# Nanobody variants against a Fibrobacter GIY-YIG protein

The surface this nanobody covers centers on an exposed strand of the target's sheet, with helices on either side offering a mix of charged and nonpolar side chains. The target is a GIY-YIG domain-containing protein from Fibrobacter.

Target sequence: MPHFVYMLRCAGNRIYTGYAVDVEARFEQHKSGKGAKFTKAFPPQCILRQFELNSHEEALRLEARIKKLPRPQKEMLAAGDEALAAELLAGLGETLEESRARKRREKRKNITSHDD

Starting nanobody: QVQLQESGGGLVQPGSSLRLSCAASGFKFKYFAMHWVRQAPGKGPEWVSIIEGNEKTTNYATSVKGRFSISRDNPSKTLYLQMNSLRPEDSAVYYCARYHFGPRPGGGSLPGFGYRGQGTQVTVSS

Predicted complex (target, then binder):
């Protein structure tokens, strides 16, 4: 079963991020007013981008990461920015423990200059 | 099933123009933002342009802004790219794409592409 995170353009030039197993069917639900409070208030106009993930858990993590982005970064992601997409996709399958261990190792290496 | 077929490429001189077309079928074309992506030999894919379903909202990579113009005709399910003032660095295979970032069979993820056609070759040389 596929797991999609998708981004919609909505009324008022807004961006909505959601999860679905069938993005076209979900878009129909949004268009008919059976979707979410956000898309009832700001009707959907088109599907900007979608991501297929290996699992429901990875999809929920990606959805949450995208929802927290500032608006300019949501626009970049929707327009196809590959560097931002790669950043958001990094570590989706990691456990919290694995992520913490990687971050400690990166800090100890002190390889990158650091203010970024 | 989603099908995209690009056409209109060719061998041209610097400064020339070309118009690429993409015929789409197997999905509700007007529901989706559509993209042009290009790939030069030995390089990864490069995003070129987007046009949203309203046929009006567009954006471009800085490398092509002011020279390329994306358009679409929703009734005919056709996407276009007008390329003016072509340069040797524009040489690439051009793909129309419905962005879908997803895993390959066997678990790998494909950055930058999605549903796309076979591509059309644009070669700009003297």
């Amino acid at each position: 079963m596929p797991h999609f995170v998708y981004m919609l353009r909505c009324a008022g030039n807004r961006i909505y991020t959601g999860y679905a197993v069938d993005v076209e069917a979900r878009f129909e639900q949004h268009k008919s007013g059976k979707g979410a409070k956000f898309t009832k208030a700001f009707p959907p106009q088109c599907i900007l981008r979608q991501f297929e993930l290996n699992s429901h858990e990875e999809a929920l993590r990606l959805e949450a990461r995208i929802k927290k982005l500032p608006r300019p970064q949501k626009e970049m992601l929707a327009a196809g920015d590959e560097a931002l997409a790669a950043e958001l996709l990094a570590g989706l399958g990691e456990t919290l423990e694995e992520s913490r261990a990687r971050k400690r190792r990166e800090k100890r290496k002190n390889i990158t200059s650091h203010d970024d | 099933q989603v099908q995209l077929q690009e056409s209109g490429g060719g061998l041209v001189q610097p400064g020339s123009s070309l118009r690429l077309s993409c015929a789409a079928s197997g999905f509700k074309f007007k529901y989706f933002a559509m993209h042009w992506v290009r790939q030069a030999p030995g390089k990864g894919p490069e995003w070129v342009s987007i046009i949203e379903g309203n046929e009006k909202t567009t954006n471009y990579a800085t490398s092509v802004k002011g020279r390329f113009s994306i358009s679409r005709d929703n009734p005919s399910k056709t996407l276009y790219l007008q390329m003016n003032s072509l340069r040797p660095e524009d040489s690439a295979v051009y793909y129309c794409a419905r962005y879908h970032f997803g895993p390959r069979p066997g678990g790998g993820s494909l950055p930058g592409f999605g549903y796309r056609g076979q591509g059309t070759q644009v070669t700009v040389s003297s």

Numbering runs sequentially along each chain rather than by an antibody scheme. Each trial makes its changes in the best nanobody so far, the incumbent. All structures and binding effects here are computed, and confirming them would take experiments.

## Trial 1: Phe27 to Arg, Ala33 to Met

In the binder's CDR1, Phe27 only grazes target Glu24, while Ala33 pairs its backbone with target Ile47 and rests against target Leu48. The variant comes out behind in the prediction. Arg27 finds no lasting partner and Met33 repeats alanine's interactions, so the contacts leave the loss unexplained.

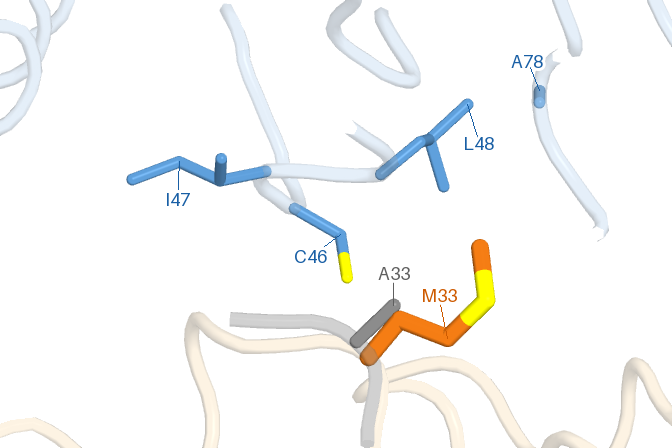
Ala33 to Met, with the old side chain gray, the new one orange, and target Cys46, Ile47, Leu48 and Ala78 blue. Dashes in these pictures mark polar contacts in a single prediction; some don't hold up in repeat predictions, and the text doesn't count them.

## Trial 2: Tyr99 to Leu, Ser109 to Tyr

In CDR3, Tyr99 lies against target Arg49 and Gly80, and Ser109 has no regular partner. The changes are predicted to strengthen binding, and both are carried forward. Leu99 stays on target Arg49, while Tyr109 reaches target Leu53 and hydrogen-bonds to target Asn54 and Glu58. That added surface plausibly supplies the gain, though neither change is tested alone.

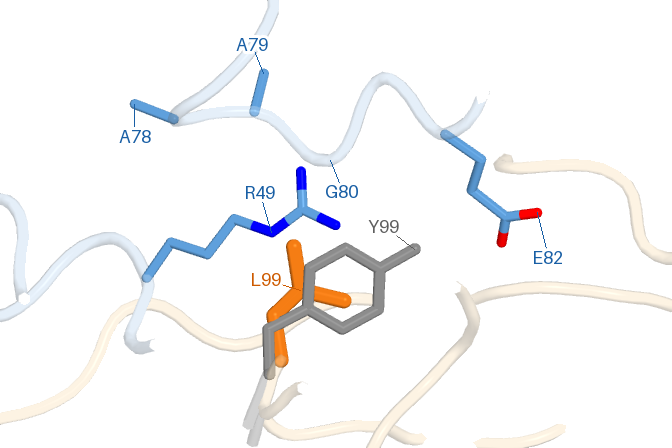
Tyr99 to Leu beside target Arg49, Ala79 and Gly80.

## Trial 3: Phe32 to Ser, Gly102 to Tyr

Binder Phe32 sits against target Glu24 and Ile47, and Gly102 in CDR3 brushes target Glu52. Predicted affinity is lower with this pair. Ser32 scarcely reaches target Cys46 and Ile47, and Tyr102 makes no more contact than glycine. The likely cost is the packing that the ring at 32 provides.

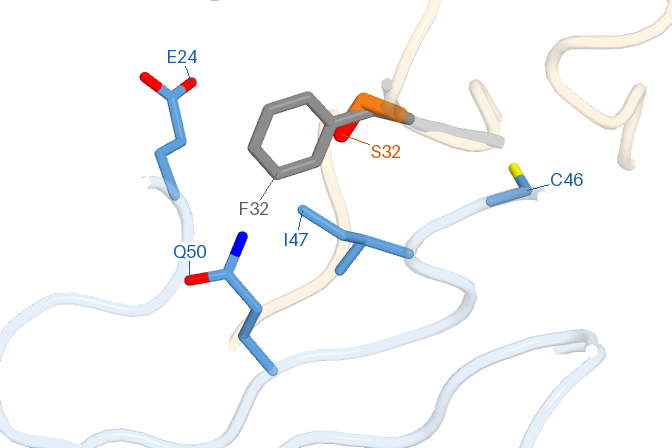
Phe32 to Ser near target Glu24, Cys46 and Ile47.

## Trial 4: Leu99 to Glu, Pro103 to Asn

Binder Leu99 leans on target Arg49, and Pro103 on target Glu52 and Asn54. Together the changes are predicted to weaken binding. Glu99 forms a salt bridge with target Arg49, but Asn103 makes only glancing contacts, the nanobody shifts, and binder His100 loses its hydrogen bond to target Gln50. Removing proline may loosen CDR3 more than a charge pair can offset.

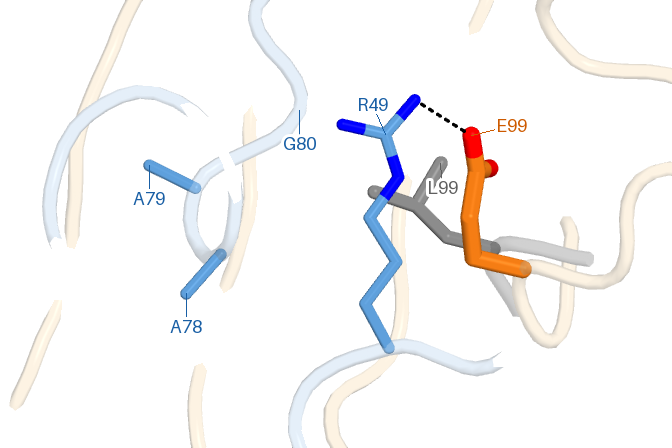
Leu99 to Glu with target Arg49, Ala79 and Gly80.

## Trial 5: Phe101 to Tyr, Pro111 to Tyr

Binder Phe101 pairs its backbone with target Gln50 and Glu52 and sets its ring against target Phe51 and Leu89. Further along CDR3, Pro111 touches target Ala86. The prediction is essentially unchanged, so the incumbent stays. Tyr101 hydrogen-bonds to target Arg49 and trades target Leu89 for Ala85, while Tyr111 has no stable contact. Binder His100 and Tyr109 lose some hydrogen bonding, so gains and losses may cancel.

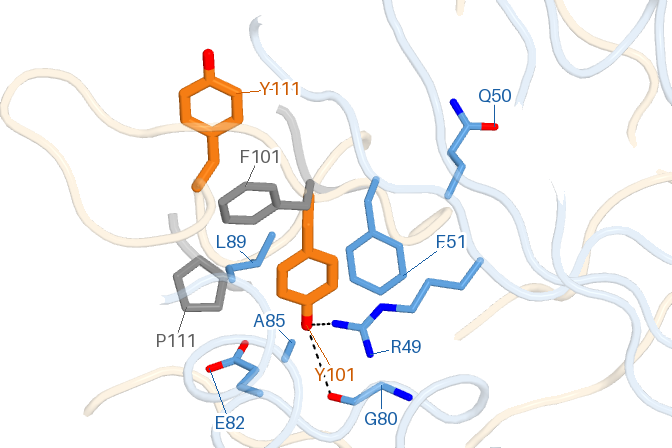
Phe101 to Tyr and Pro111 to Tyr, with target Arg49, Phe51, Ala85 and Leu89.

## Trial 6: Phe32 to Tyr, Asn54 to Leu

Binder Phe32 contacts target Glu24 and Ile47, whereas binder Asn54, in CDR2, holds nothing consistently. This variant comes out ahead in the prediction and becomes the incumbent. Tyr32 keeps the ring's packing and adds a hydrogen bond to target Glu24, while binder Leu54 and Glu55 settle against target Gln45. A hydroxyl suits the neighboring carboxylate, though either change could be responsible.

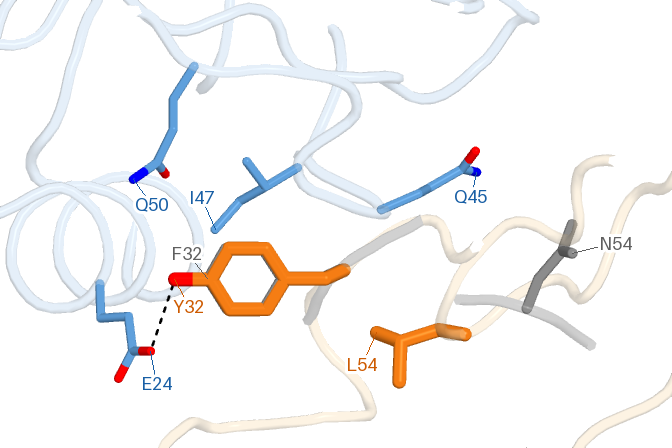
Phe32 to Tyr and Asn54 to Leu, with target Glu24, Gln45 and Ile47.

## Trial 7: Phe101 to Gln, Gly102 to Arg

The ring of binder Phe101 meets target Phe51 and Leu89, and Gly102 just skims target Glu52. Predicted affinity is higher, and both changes join the incumbent. Gln101 preserves the packing and backbone pairing and hydrogen-bonds to target Arg49, while Arg102 remains peripheral. Binder Leu99 also gains a backbone hydrogen bond with target Gln50, suggesting that CDR3 fits the strand better.

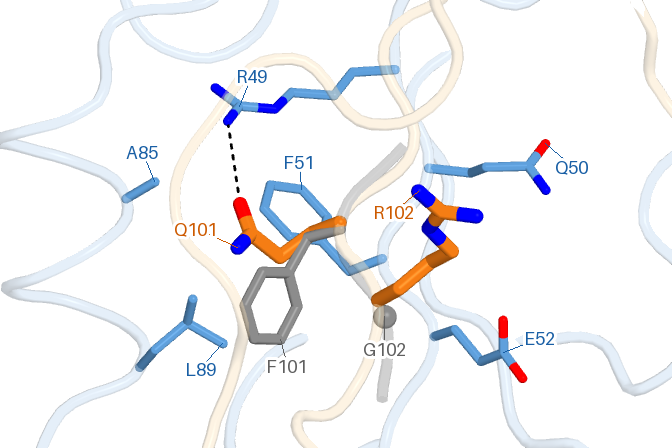
Phe101 to Gln and Gly102 to Arg along target Arg49, Gln50, Phe51 and Glu52.

## Trial 8: His100 to Ala, Arg102 to Lys

Binder His100 rests on target Phe4 and Gln50 and hydrogen-bonds to target Gln50 and Glu52; Arg102 grazes that same glutamate. The variant finishes level in the prediction and is not kept. Ala100 retains only the packing on target Gln50, and Lys102 behaves like arginine. Histidine's hydrogen bonds may be worth little more than the bonds to water they replace.

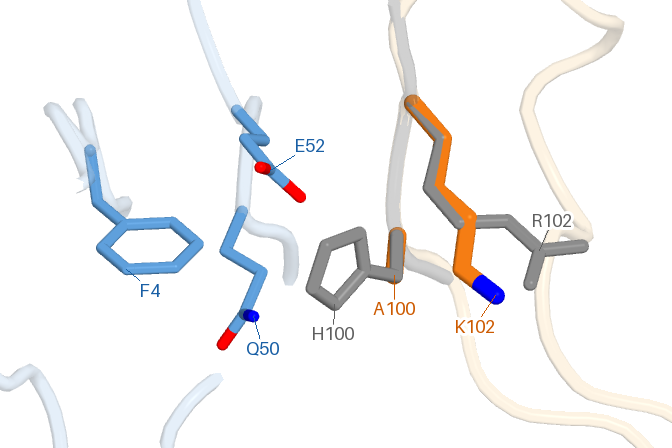
His100 to Ala and Arg102 to Lys, with target Phe4, Gln50 and Glu52.

## Trial 9: His100 to Val, Gln101 to Phe

Binder His100 engages target Phe4, Gln50 and Glu52, and the Gln101 side chain meets target Arg49, Phe51 and Leu89. The pair falls behind in the prediction. Val100 keeps only target Gln50, Phe101 cannot hydrogen-bond to target Arg49, and binder Leu99 leaves target Ala79 and Gly80. Since alanine is tolerated at 100, suspicion falls on losing glutamine, although branched valine could carry its own cost.

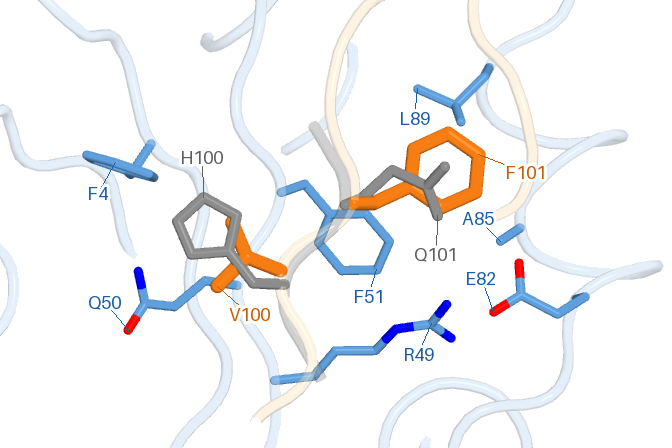
His100 to Val and Gln101 to Phe, with target Phe4, Arg49, Gln50 and Phe51.

## Trial 10: Leu54 to His, Arg102 to Asn

In the incumbent, Leu54 lightly touches target Lys31 and Gln45, as Arg102 does target Glu52. Predicted affinity hardly moves, and neither change is adopted. His54 lies against target Gln45, and Asn102 stays marginal. Both positions seem permissive, probably because they sit at the rim.

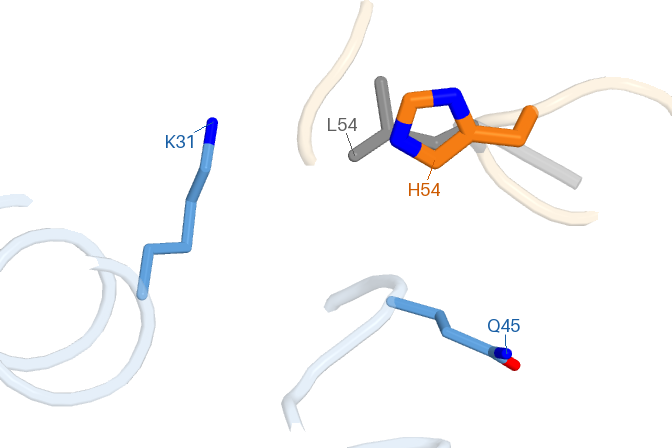
Leu54 to His near target Lys31 and Gln45.

## Trial 11: Phe27 to Tyr, Glu52 to Val

Binder Phe27 brushes target Glu24. Binder Glu52, in CDR2, fits against target Arg9, Cys46 and Leu48 and forms a salt bridge with the arginine. The changes are predicted to weaken binding. Tyr27 is as loosely engaged as phenylalanine, while Val52 reaches only target Cys46. Losing the charge pair and its surrounding packing is the likelier cause.

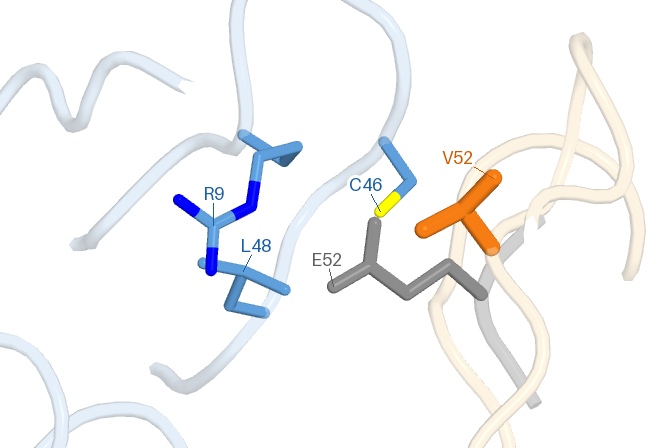
Binder Glu52 to Val beside target Arg9, Cys46 and Leu48.

## Trial 12: Leu99 to Phe, Gln101 to Pro

Binder Leu99 covers target Arg49, Ala79 and Gly80, and both it and Gln101 make backbone hydrogen bonds with target Gln50. This variant comes out far behind in the prediction. Phe99 keeps leucine's packing and Pro101 still pairs with target Glu52, but neither bonds to target Gln50. Proline has no backbone NH to donate, so it probably disrupts the strand pairing; the bulkier residue at 99 may contribute.

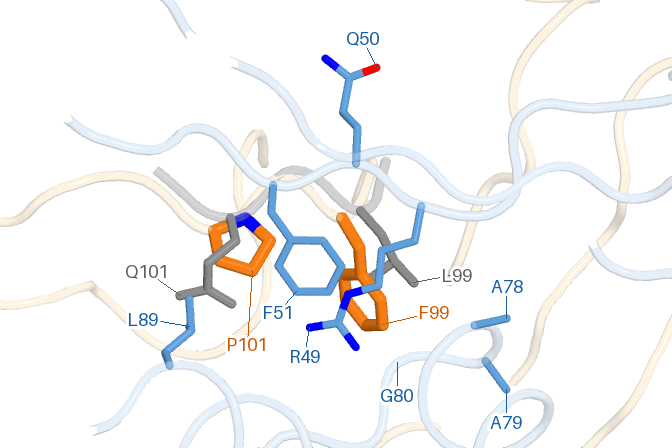
Leu99 to Phe and Gln101 to Pro, with target Arg49, Gln50, Phe51 and Ala79.

## Trial 13: Glu55 to Gly, Gln101 to Asn

Glu55 in CDR2 touches target Gln45, and binder Gln101 spans target Arg49, Phe51 and Leu89. The prediction is about even, leaving the incumbent in place. Gly55 disengages and Asn101 gives up target Leu89, but the backbone pairing and hydrogen bond to target Arg49 survive. A shorter neutral amide apparently serves here too.

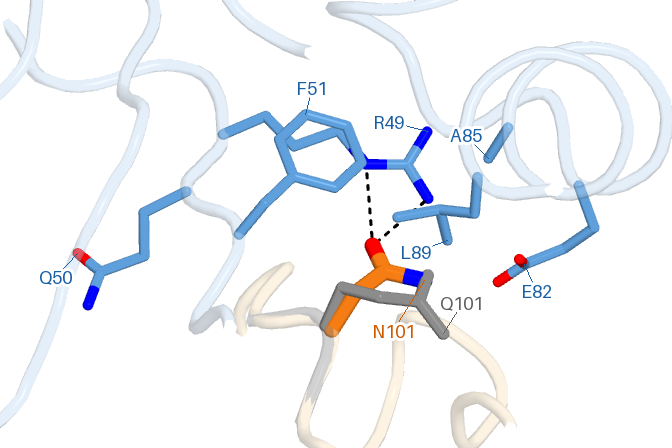
Gln101 to Asn among target Arg49, Gln50, Phe51 and Leu89.

## Trial 14: Leu54 to Ile, Glu55 to Val

Binder Leu54 skims target Lys31 and Gln45, and Glu55 rests on the latter. Predicted affinity is much the same, and the incumbent is retained. Ile54 grazes target Gln45 and Val55 takes over glutamate's contact, suggesting that charge at 55 matters little.

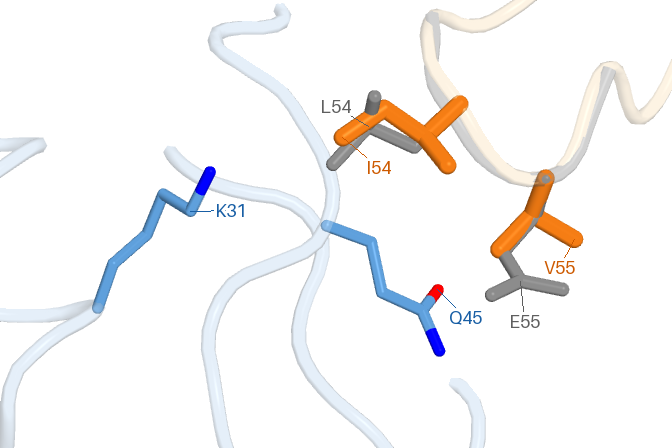
Leu54 to Ile and Glu55 to Val, with target Lys31 and Gln45.

## Trial 15: Tyr31 to Arg, Leu99 to Tyr

Tyr31 in CDR1 lies along the target helix bearing Phe27, Glu28 and Lys31, hydrogen-bonding to the glutamate. Binder Leu99 contacts target Arg49, Gln50, Ala79 and Gly80. The result is a predicted tie, so the incumbent stands. Arg31 forms salt bridges with target Glu24 and Glu28 but approaches the like charge of target Lys31. Tyr99 bonds to the backbone of target Gly80 and loses the pairing with target Gln50. These trades may roughly balance.

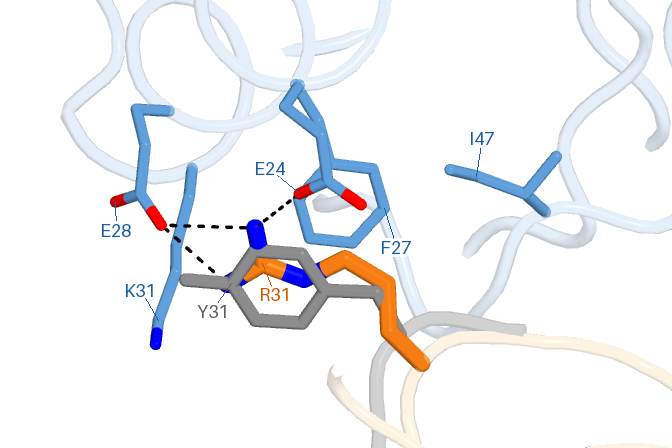
Tyr31 to Arg with target Glu24, Phe27, Glu28 and Lys31.

## Trial 16: Gly108 to Leu, Phe113 to Asn

Both CDR3 residues make faint contacts, Gly108 with target Asn54 and Phe113 with target Ala79, Gly80 and Glu82. Predicted binding holds steady, and the changes are set aside. Neither new side chain engages the target consistently. Binder Gln101 also loses its hydrogen bond to target Arg49, which suggests that this bond is dispensable.

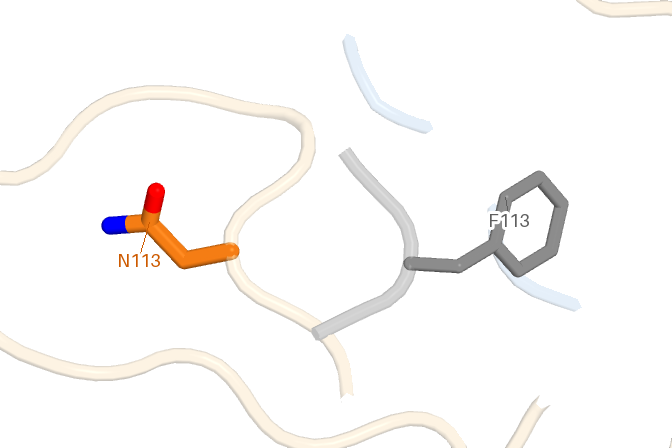
Phe113 to Asn, with the old binder laid onto the new pose and no target residue near enough to draw.

## Trial 17: Tyr31 to Lys, Gln101 to Glu

Binder Tyr31 covers target Phe27, Glu28 and Lys31, while Gln101 reaches target Arg49, Phe51 and Leu89. Predicted affinity is far lower. Binder Lys31 forms a salt bridge with target Glu28 but covers less of the helix, and binder Lys28 lets go of target Glu24. Glu101 keeps its backbone pairing yet loses target Arg49 and Leu89. An unpaired charge against target Phe51 could be costly, though the effects of the two changes cannot be separated.

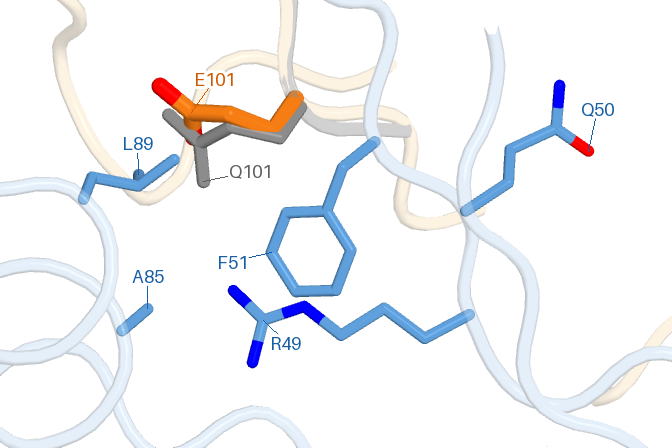
Gln101 to Glu among target Arg49, Phe51 and Leu89.

## The resulting design and what the target favors

The best design is the one from trial 7, which comes out far ahead of the start in the prediction. It carries Phe32 to Tyr, Asn54 to Leu, Tyr99 to Leu, Phe101 to Gln, Gly102 to Arg and Ser109 to Tyr.

Final nanobody: QVQLQESGGGLVQPGSSLRLSCAASGFKFKYYAMHWVRQAPGKGPEWVSIIEGLEKTTNYATSVKGRFSISRDNPSKTLYLQMNSLRPEDSAVYYCARLHQRPRPGGGYLPGFGYRGQGTQVTVSS

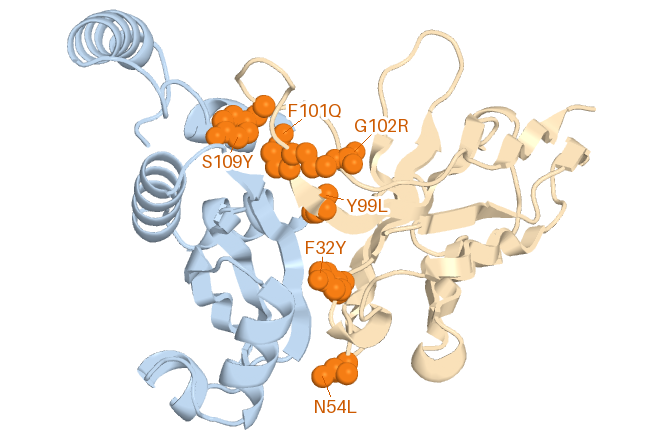
The final complex, with the target pale blue, the binder pale orange and side chains that differ from the start as orange spheres.

Because the changes come in pairs, preferences at single positions are inferences. The predictions favor a binder whose backbone pairs with the exposed strand, positions 31 and 33 meeting target Ile47, 99 meeting target Gln50, and 101 meeting target Gln50 and Glu52. Around that core, they favor tyrosine at 32 for target Glu24 and Ile47, glutamate at 52 for target Arg9, and tyrosine at 109 for target Leu53 and Glu58. Binder position 101 does best with a neutral amide, 99 with an uncharged packing residue such as leucine, and 31 with tyrosine or perhaps arginine.

Binder positions 54, 55, 102, 108 and 113 appear tolerant. The predictions argue most strongly against the variants with proline or glutamate at 101, which also carry Phe99 and Lys31 respectively, and also against removing the binder's ring at 32, acid at 52 or proline at 103. They give no reason to add a salt bridge at the expense of existing packing.